Mutating a minibinder against a Vibrio DUF3293 protein

The target is a DUF3293 domain-containing protein from Vibrio.

Target sequence: MVIEQTLWDAYKAIFFFVDKKLSFSQFCVITAWNPNSIRCSVHKNKSANKALENDLLQYRYESILAGSRDKMWTEESYAVVLSRLDSTKLAKKYRQNAIYYVQNDRIYLIPCVDCGRAEIQIGRFSQRVIDLRYGKK

Starting minibinder sequence: EEEEESEEDEEEEDEKEELRFRFFLFLFSLKLLIEKFGSSALKQLYRDLYKAFKQYFDEGGSFSQFTKDVRKAFKKFLKSVQ

In silico complex, binder last:
Amino acid sequence: MVIEQTLWDAYKAIFFFVDKKLSFSQFCVITAWNPNSIRCSVHKNKSANKALENDLLQYRYESILAGSRDKMWTEESYAVVLSRLDSTKLAKKYRQNAIYYVQNDRIYLIPCVDCGRAEIQIGRFSQRVIDLRYGKK
Amino acid sequence: EEEEESEEDEEEEDEKEELRFRFFLFLFSLKLLIEKFGSSALKQLYRDLYKAFKQYFDEGGSFSQFTKDVRKAFKKFLKSVQ
Repeated sequence: MVIEQTLWDAYKAIFFFVDKKLSFSQFCVITAWNPNSIRCSVHKNKSANKALENDLLQYRYESILAGSRDKMWTEESYAVVLSRLDSTKLAKKYRQNAIYYVQNDRIYLIPCVDCGRAEIQIGRFSQRVIDLRYGKK
Repeated sequence: EEEEESEEDEEEEDEKEELRFRFFLFLFSLKLLIEKFGSSALKQLYRDLYKAFKQYFDEGGSFSQFTKDVRKAFKKFLKSVQ
């Protein structure tokens, strides 16, 4: 599978929107929305996320929103305390092209398909998180 | 017929989400060009297209009006770079 450069660049420019401060220091950000990078209706995506959430019940997790800074595109997601290996396995189960992994305030964009892209550090989570309680939506 | 209408509505929703995503990616790439070159013509094109995007995808505007607004934005842009 090939990930288009514009799509990869959009992944690298990710922002995270929260309604409370996350207490996690090491976690992944994962969604079940739009499997195989094929857009689905919001209803289909919410159903897919219910299945993912059932897989998360044994872990510490929080609901968050991930997307573009201006929110033109967003996906309902979860921040989940998981190992890198378990995070990748879960992403593959839900046919996601990539996930985000946060460790020591660094965000790693990790490909989960054989796409010719290497894992890359894309910045600091503290600089990419927006607290919706203080900002306009 | 009820089932057929429901399936057609679902496919239209999927197709609209795909269009939304592709338009978002285009605007994202336009922002990258604006950051690199600082062109006022590109900035105006971005603003016009962003407005059309919001009106159609977020504010209940018609597809016909959306296509008209997009064509107008590009026509204005081309005129400004002649």

All structures and binding effects here are computed predictions that only experiments could confirm.

Problem: With the starting design as the reference, what does F28Y do in the binder's first helix?

Solution: Predicted affinity falls sharply. F28 lies against target D9, A10 and A13, whereas the tyrosine variant cannot be placed reliably on the target. The added hydroxyl may be a poor match for the two small, nonpolar alanines.

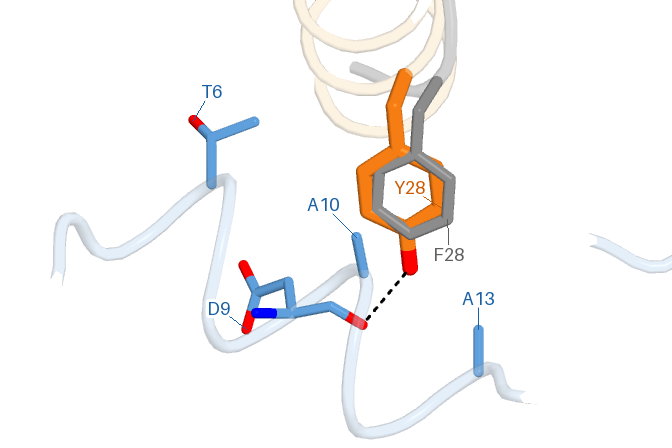
Close-up of F28Y with target T6, D9, A10 and A13, showing the old side chain in gray, the new one in orange and the target's residues in blue. Each close-up shows one of several predicted models, with close polar atoms joined by dashes; the text counts only contacts that most of the models share.

Problem: How does R22Y, in the same helix, affect binding?

Solution: Predicted binding is reduced. R22 forms a salt bridge with target E4, though it also sits near the like charge of target R39. Y22 makes no lasting contact. Binder D14 gains contact with target S41, but binder E17 loses its contact with target R39 and binder E18 its salt bridge there. The lost charge pairs probably outweigh any relief from repulsion.

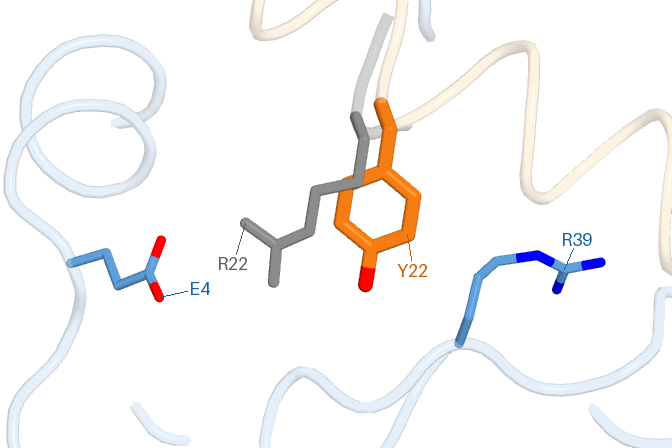
R22Y beside target E4 and R39.

Problem: What happens when D14E lengthens an acidic side chain in the first helix?

Solution: Predicted affinity rises. Like D14, E14 hydrogen-bonds to the backbone of target S41 and forms a salt bridge with target K44, but it also rests against target C40 and S41. Binder E10 gains contact with target S41, binder E13 a hydrogen bond to the backbone of target V42, and binder L25 contact with target L7. The extra methylene seems to improve the fit while preserving the charge pair. This variant becomes the reference.

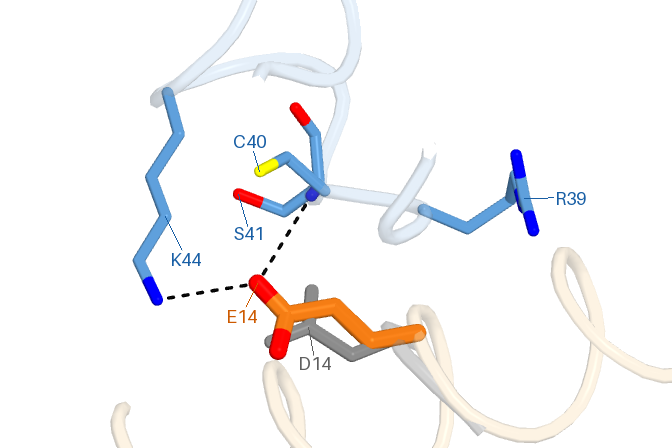
D14E with target R39, C40, S41 and K44.

Problem: What is the effect of E13R+F28Y?

Solution: Predicted affinity is much lower. E13 touches target S41 and bonds to the backbone of target V42, while R13 only grazes S41. Binder E10 loses its packing against S41, and binder E14 its backbone hydrogen bond there. Y28 keeps the phenylalanine's contacts and adds a hydrogen bond to the backbone of target D9. F28Y alone was costly earlier, so the loss cannot be pinned on the charge reversal.

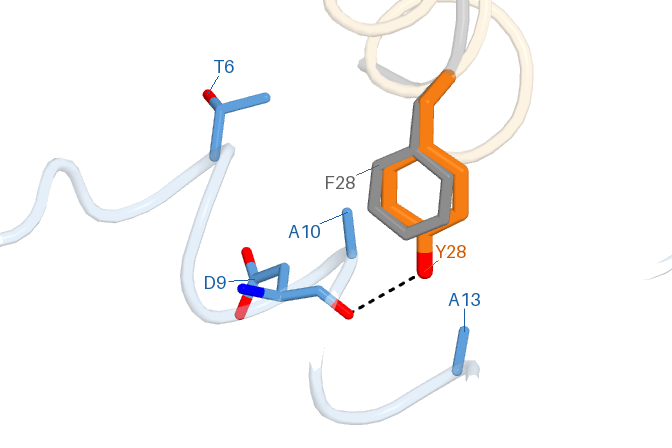
The F28Y mutation with target T6, D9, A10 and A13.

Problem: What does S29Q do further along the first helix?

Solution: Predicted binding is essentially unchanged. Both serine and glutamine merely brush target T6, so the longer side chain apparently finds little to hold. Binder R22 now lies near the like-charged target R39, at no evident cost. The reference stays.

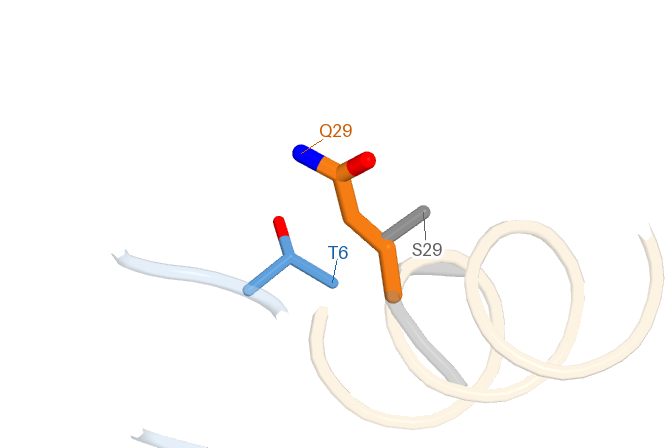
S29Q next to target T6.

Problem: How does the binder respond to E17D+R20H?

Solution: Predicted affinity falls steeply. D17 still touches target R39, and H20, like the arginine, hydrogen-bonds to the backbone of target M72 and lies against target W73. Binder E10 even gains a salt bridge with target K44. The contacts do not explain the loss, and the two mutations cannot be separated.

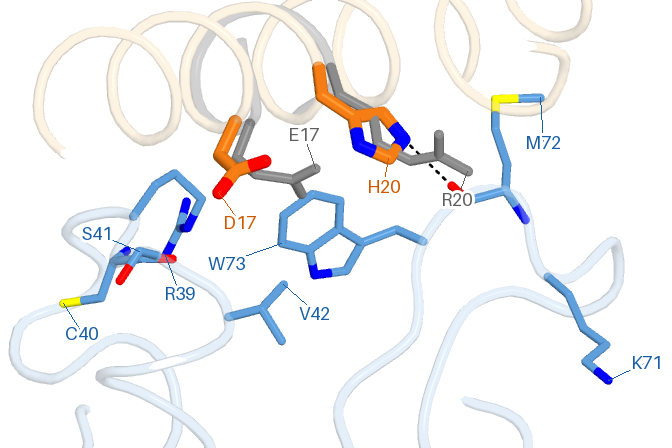
E17D+R20H with target R39, C40, S41, V42, K71, M72 and W73.

Problem: What follows from E17R+L25F?

Solution: Predicted binding is greatly reduced, and the modelled complex is too uncertain to give contacts. In the reference, E17 lies against target R39 and L25 against target T6 and L7. An arginine could repel R39, and a phenylalanine could crowd the leucine's site. Either or both may be responsible.

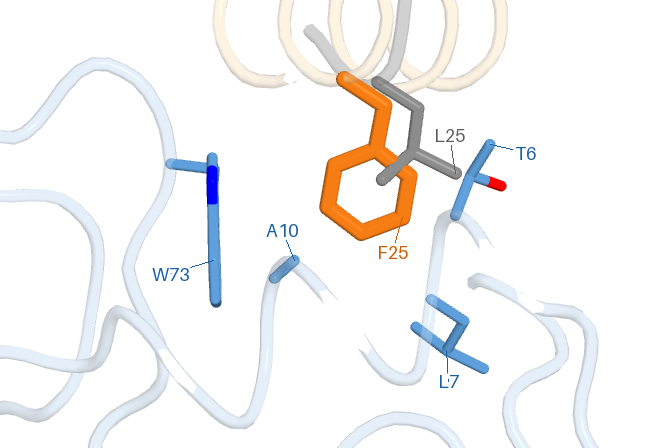
The L25F mutation with target T6, L7, A10 and W73.

Problem: What does F28D do to the interface?

Solution: Predicted affinity is lower. Where F28 covers target D9, A10 and A13, the short aspartate only skims D9 and A10. Binder L32 gains contact with target D9, but binder L25 loses target T6. Together with F28Y, this suggests that the patch prefers a nonpolar ring, although the contacts leave unclear why tyrosine costs more than aspartate.

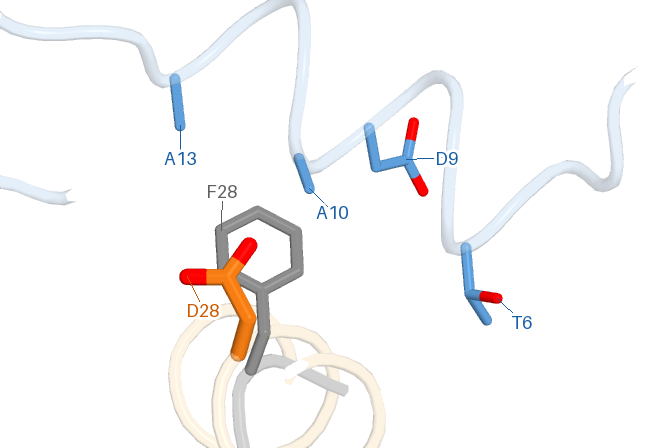
F28D with target T6, D9, A10 and A13.

Problem: What happens when E10D shortens an acid earlier in the first helix?

Solution: Predicted affinity holds about level. E10 touches and hydrogen-bonds to target S41. D10 does both, and adds a hydrogen bond to target H43 and contact with target K44. The extra contacts bring no clear benefit, and the reference keeps E10.

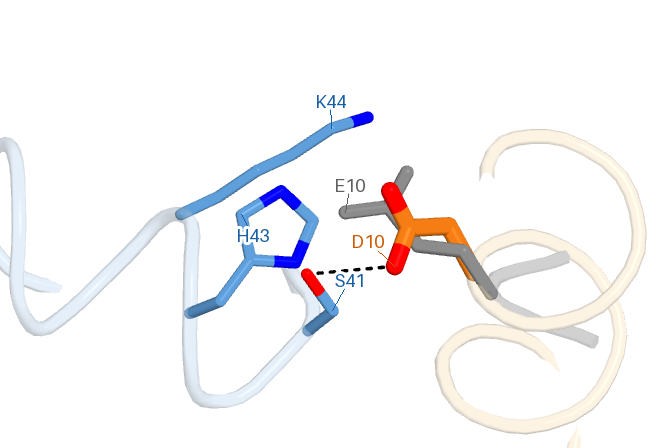
E10D with target S41, H43 and K44.

Problem: How does E13D+E17Q compare with the reference?

Solution: Predicted binding is improved. D13 retains the contact with target S41 and the hydrogen bond to the backbone of target V42, and Q17 still lies against target R39. Binder E10 loses its packing against S41, while binder E14 and E18 lose hydrogen bonds to the backbones of S41 and R39, respectively. These contacts do not account for the gain. Removing a charge might ease repulsion among the helix's many acids, but neither mutation is tested alone. Both join D14E in the new reference.

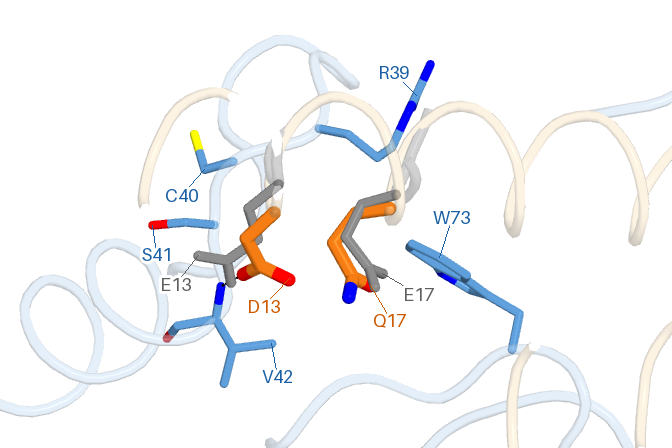
E13D+E17Q with target R39, C40, S41, V42 and W73.

Problem: What is the effect of R20V?

Solution: Predicted affinity falls a long way, and no dependable binding arrangement emerges. R20 hydrogen-bonds to the backbone of target M72 and lies along target W73. Valine is short and has no side-chain hydrogen-bond donor. Since the histidine variant also fared poorly despite keeping those contacts, arginine's length or charge may matter too, though that variant carried another mutation.

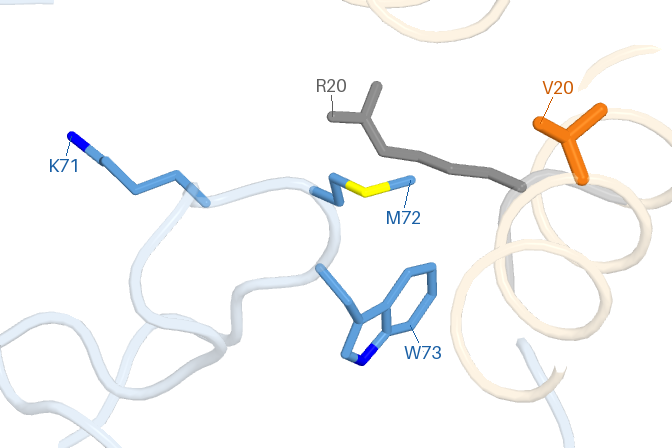
R20V, with the variant overlaid on the reference's pose, beside target K71, M72 and W73.

Problem: What happens when D13E+E14D swaps the lengths of two neighbouring acids?

Solution: Predicted binding is reduced. E13 lacks the aspartate's hydrogen bond to the backbone of target V42 and only brushes target S41. D14 keeps the target C40 contact and K44 salt bridge, and trades packing against S41 for a bond to its backbone and packing against K44. Binder Q17 gains contact with C40. The loss agrees with the earlier benefit of D14E alone, but position 13 may contribute as well.

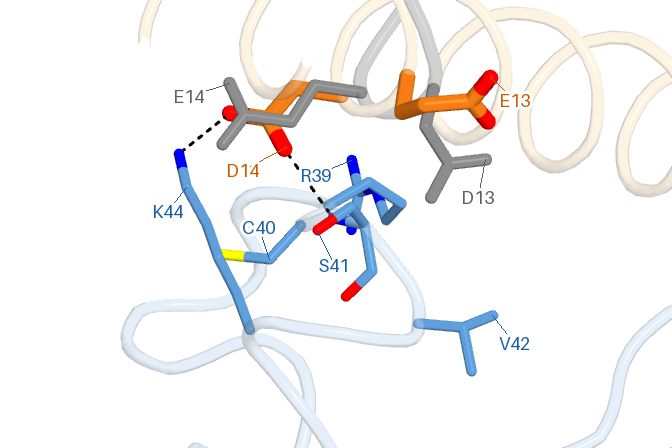
D13E+E14D with target R39, C40, S41, V42 and K44.

Problem: What does E10D do now that the reference carries D13 and Q17?

Solution: There is no clear change in predicted affinity. E10 here hydrogen-bonds to target S41 and H43 and rests against H43. D10 keeps the S41 bond and lies against target S41 and K44 instead, apparently an even exchange.

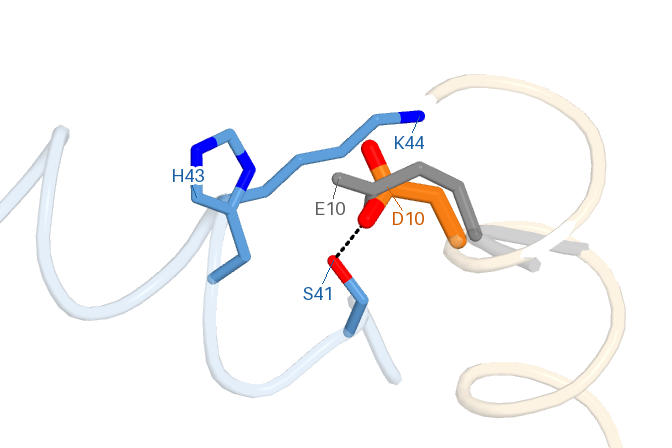
E10D beside target S41, H43 and K44.

Problem: How does the binder fare with D9E+E10D?

Solution: Predicted binding stays about the same. Binder position 9 has no stable target contact with either acid. D10 preserves the hydrogen bonds to target S41 and H43, while its packing shifts from H43 to S41 and K44. Neither mutation is carried forward.

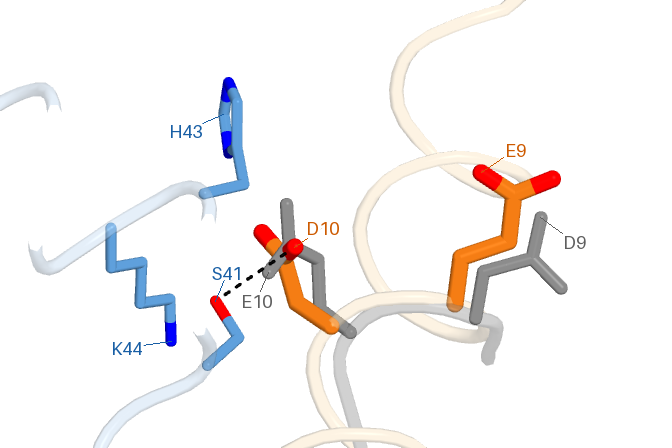
D9E+E10D with target S41, H43 and K44.

Problem: What does S29Q do in the current reference?

Solution: Predicted affinity is again practically unchanged. Either side chain makes only glancing contact with target T6, which suggests that position 29 lies at the rim of the interface.

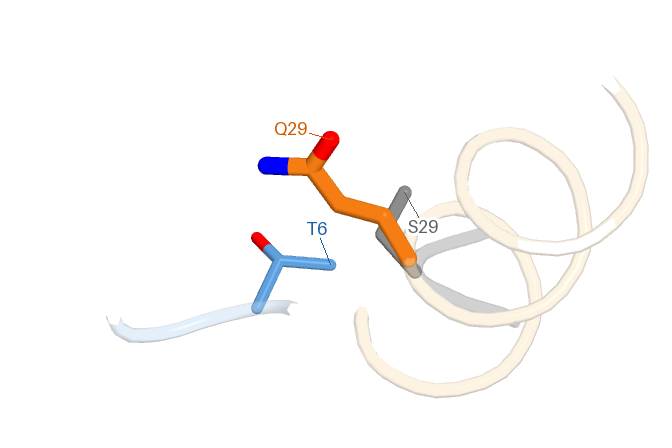
S29Q beside target T6.

Problem: What is the result of E10D+F23I?

Solution: The variant leaves predicted binding about where it is. D10 keeps the hydrogen bond to target S41 and exchanges the H43 contacts for packing against S41 and K44. Binder position 23 has no persistent target contact as phenylalanine or isoleucine, which probably explains its tolerance. The reference stays.

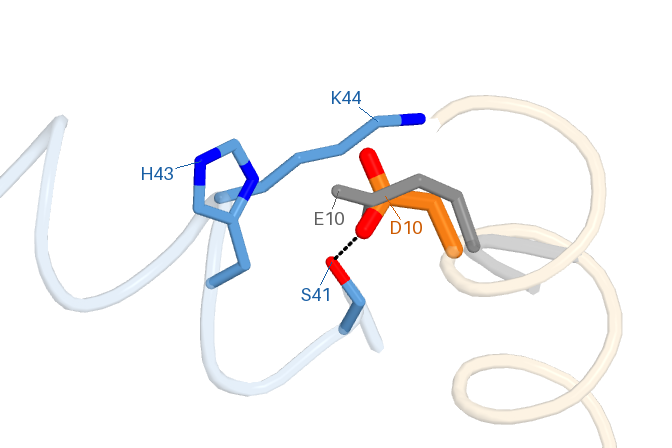
The E10D mutation with target S41, H43 and K44.

The best design overall carries E13D+D14E+E17Q. Its predicted affinity is much higher than the starting design's, and its interface is modelled with confidence.

Final sequence: EEEEESEEDEEEDEEKQELRFRFFLFLFSLKLLIEKFGSSALKQLYRDLYKAFKQYFDEGGSFSQFTKDVRKAFKKFLKSVQ

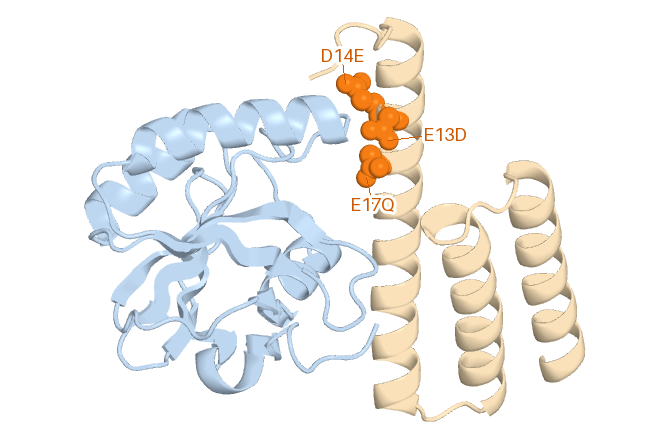
The whole final complex, with the target in pale blue, the binder in pale orange and the side chains that differ from the start as orange spheres.

The predictions favor a first helix that offers this target a polar stretch followed by a largely nonpolar one. Along the target segment from R39 to K44, they favor an acid of either length at binder position 10, glutamate at 14 to reach C40 and pair with K44, and D13 with Q17, which are supported only as a pair. Binder E18 supplies a salt bridge to target R39.

Further along, the predictions favor arginine at binder position 20 against target M72 and W73, and phenylalanine at 28 over target D9, A10 and A13. Binder F21 and F24 lie against target W73, binder L25 meets target T6, and binder L27 joins Y50 and F53 of the second helix around target M72, although none of these is mutated alone. Binder positions 9, 23 and 29 tolerate the mutations tried.

The predictions argue against tyrosine or aspartate at binder position 28, valine at 20 and tyrosine at 22. They also disfavor E13R, E17D, E17R, R20H and L25F, with less certainty because each appears only alongside another mutation.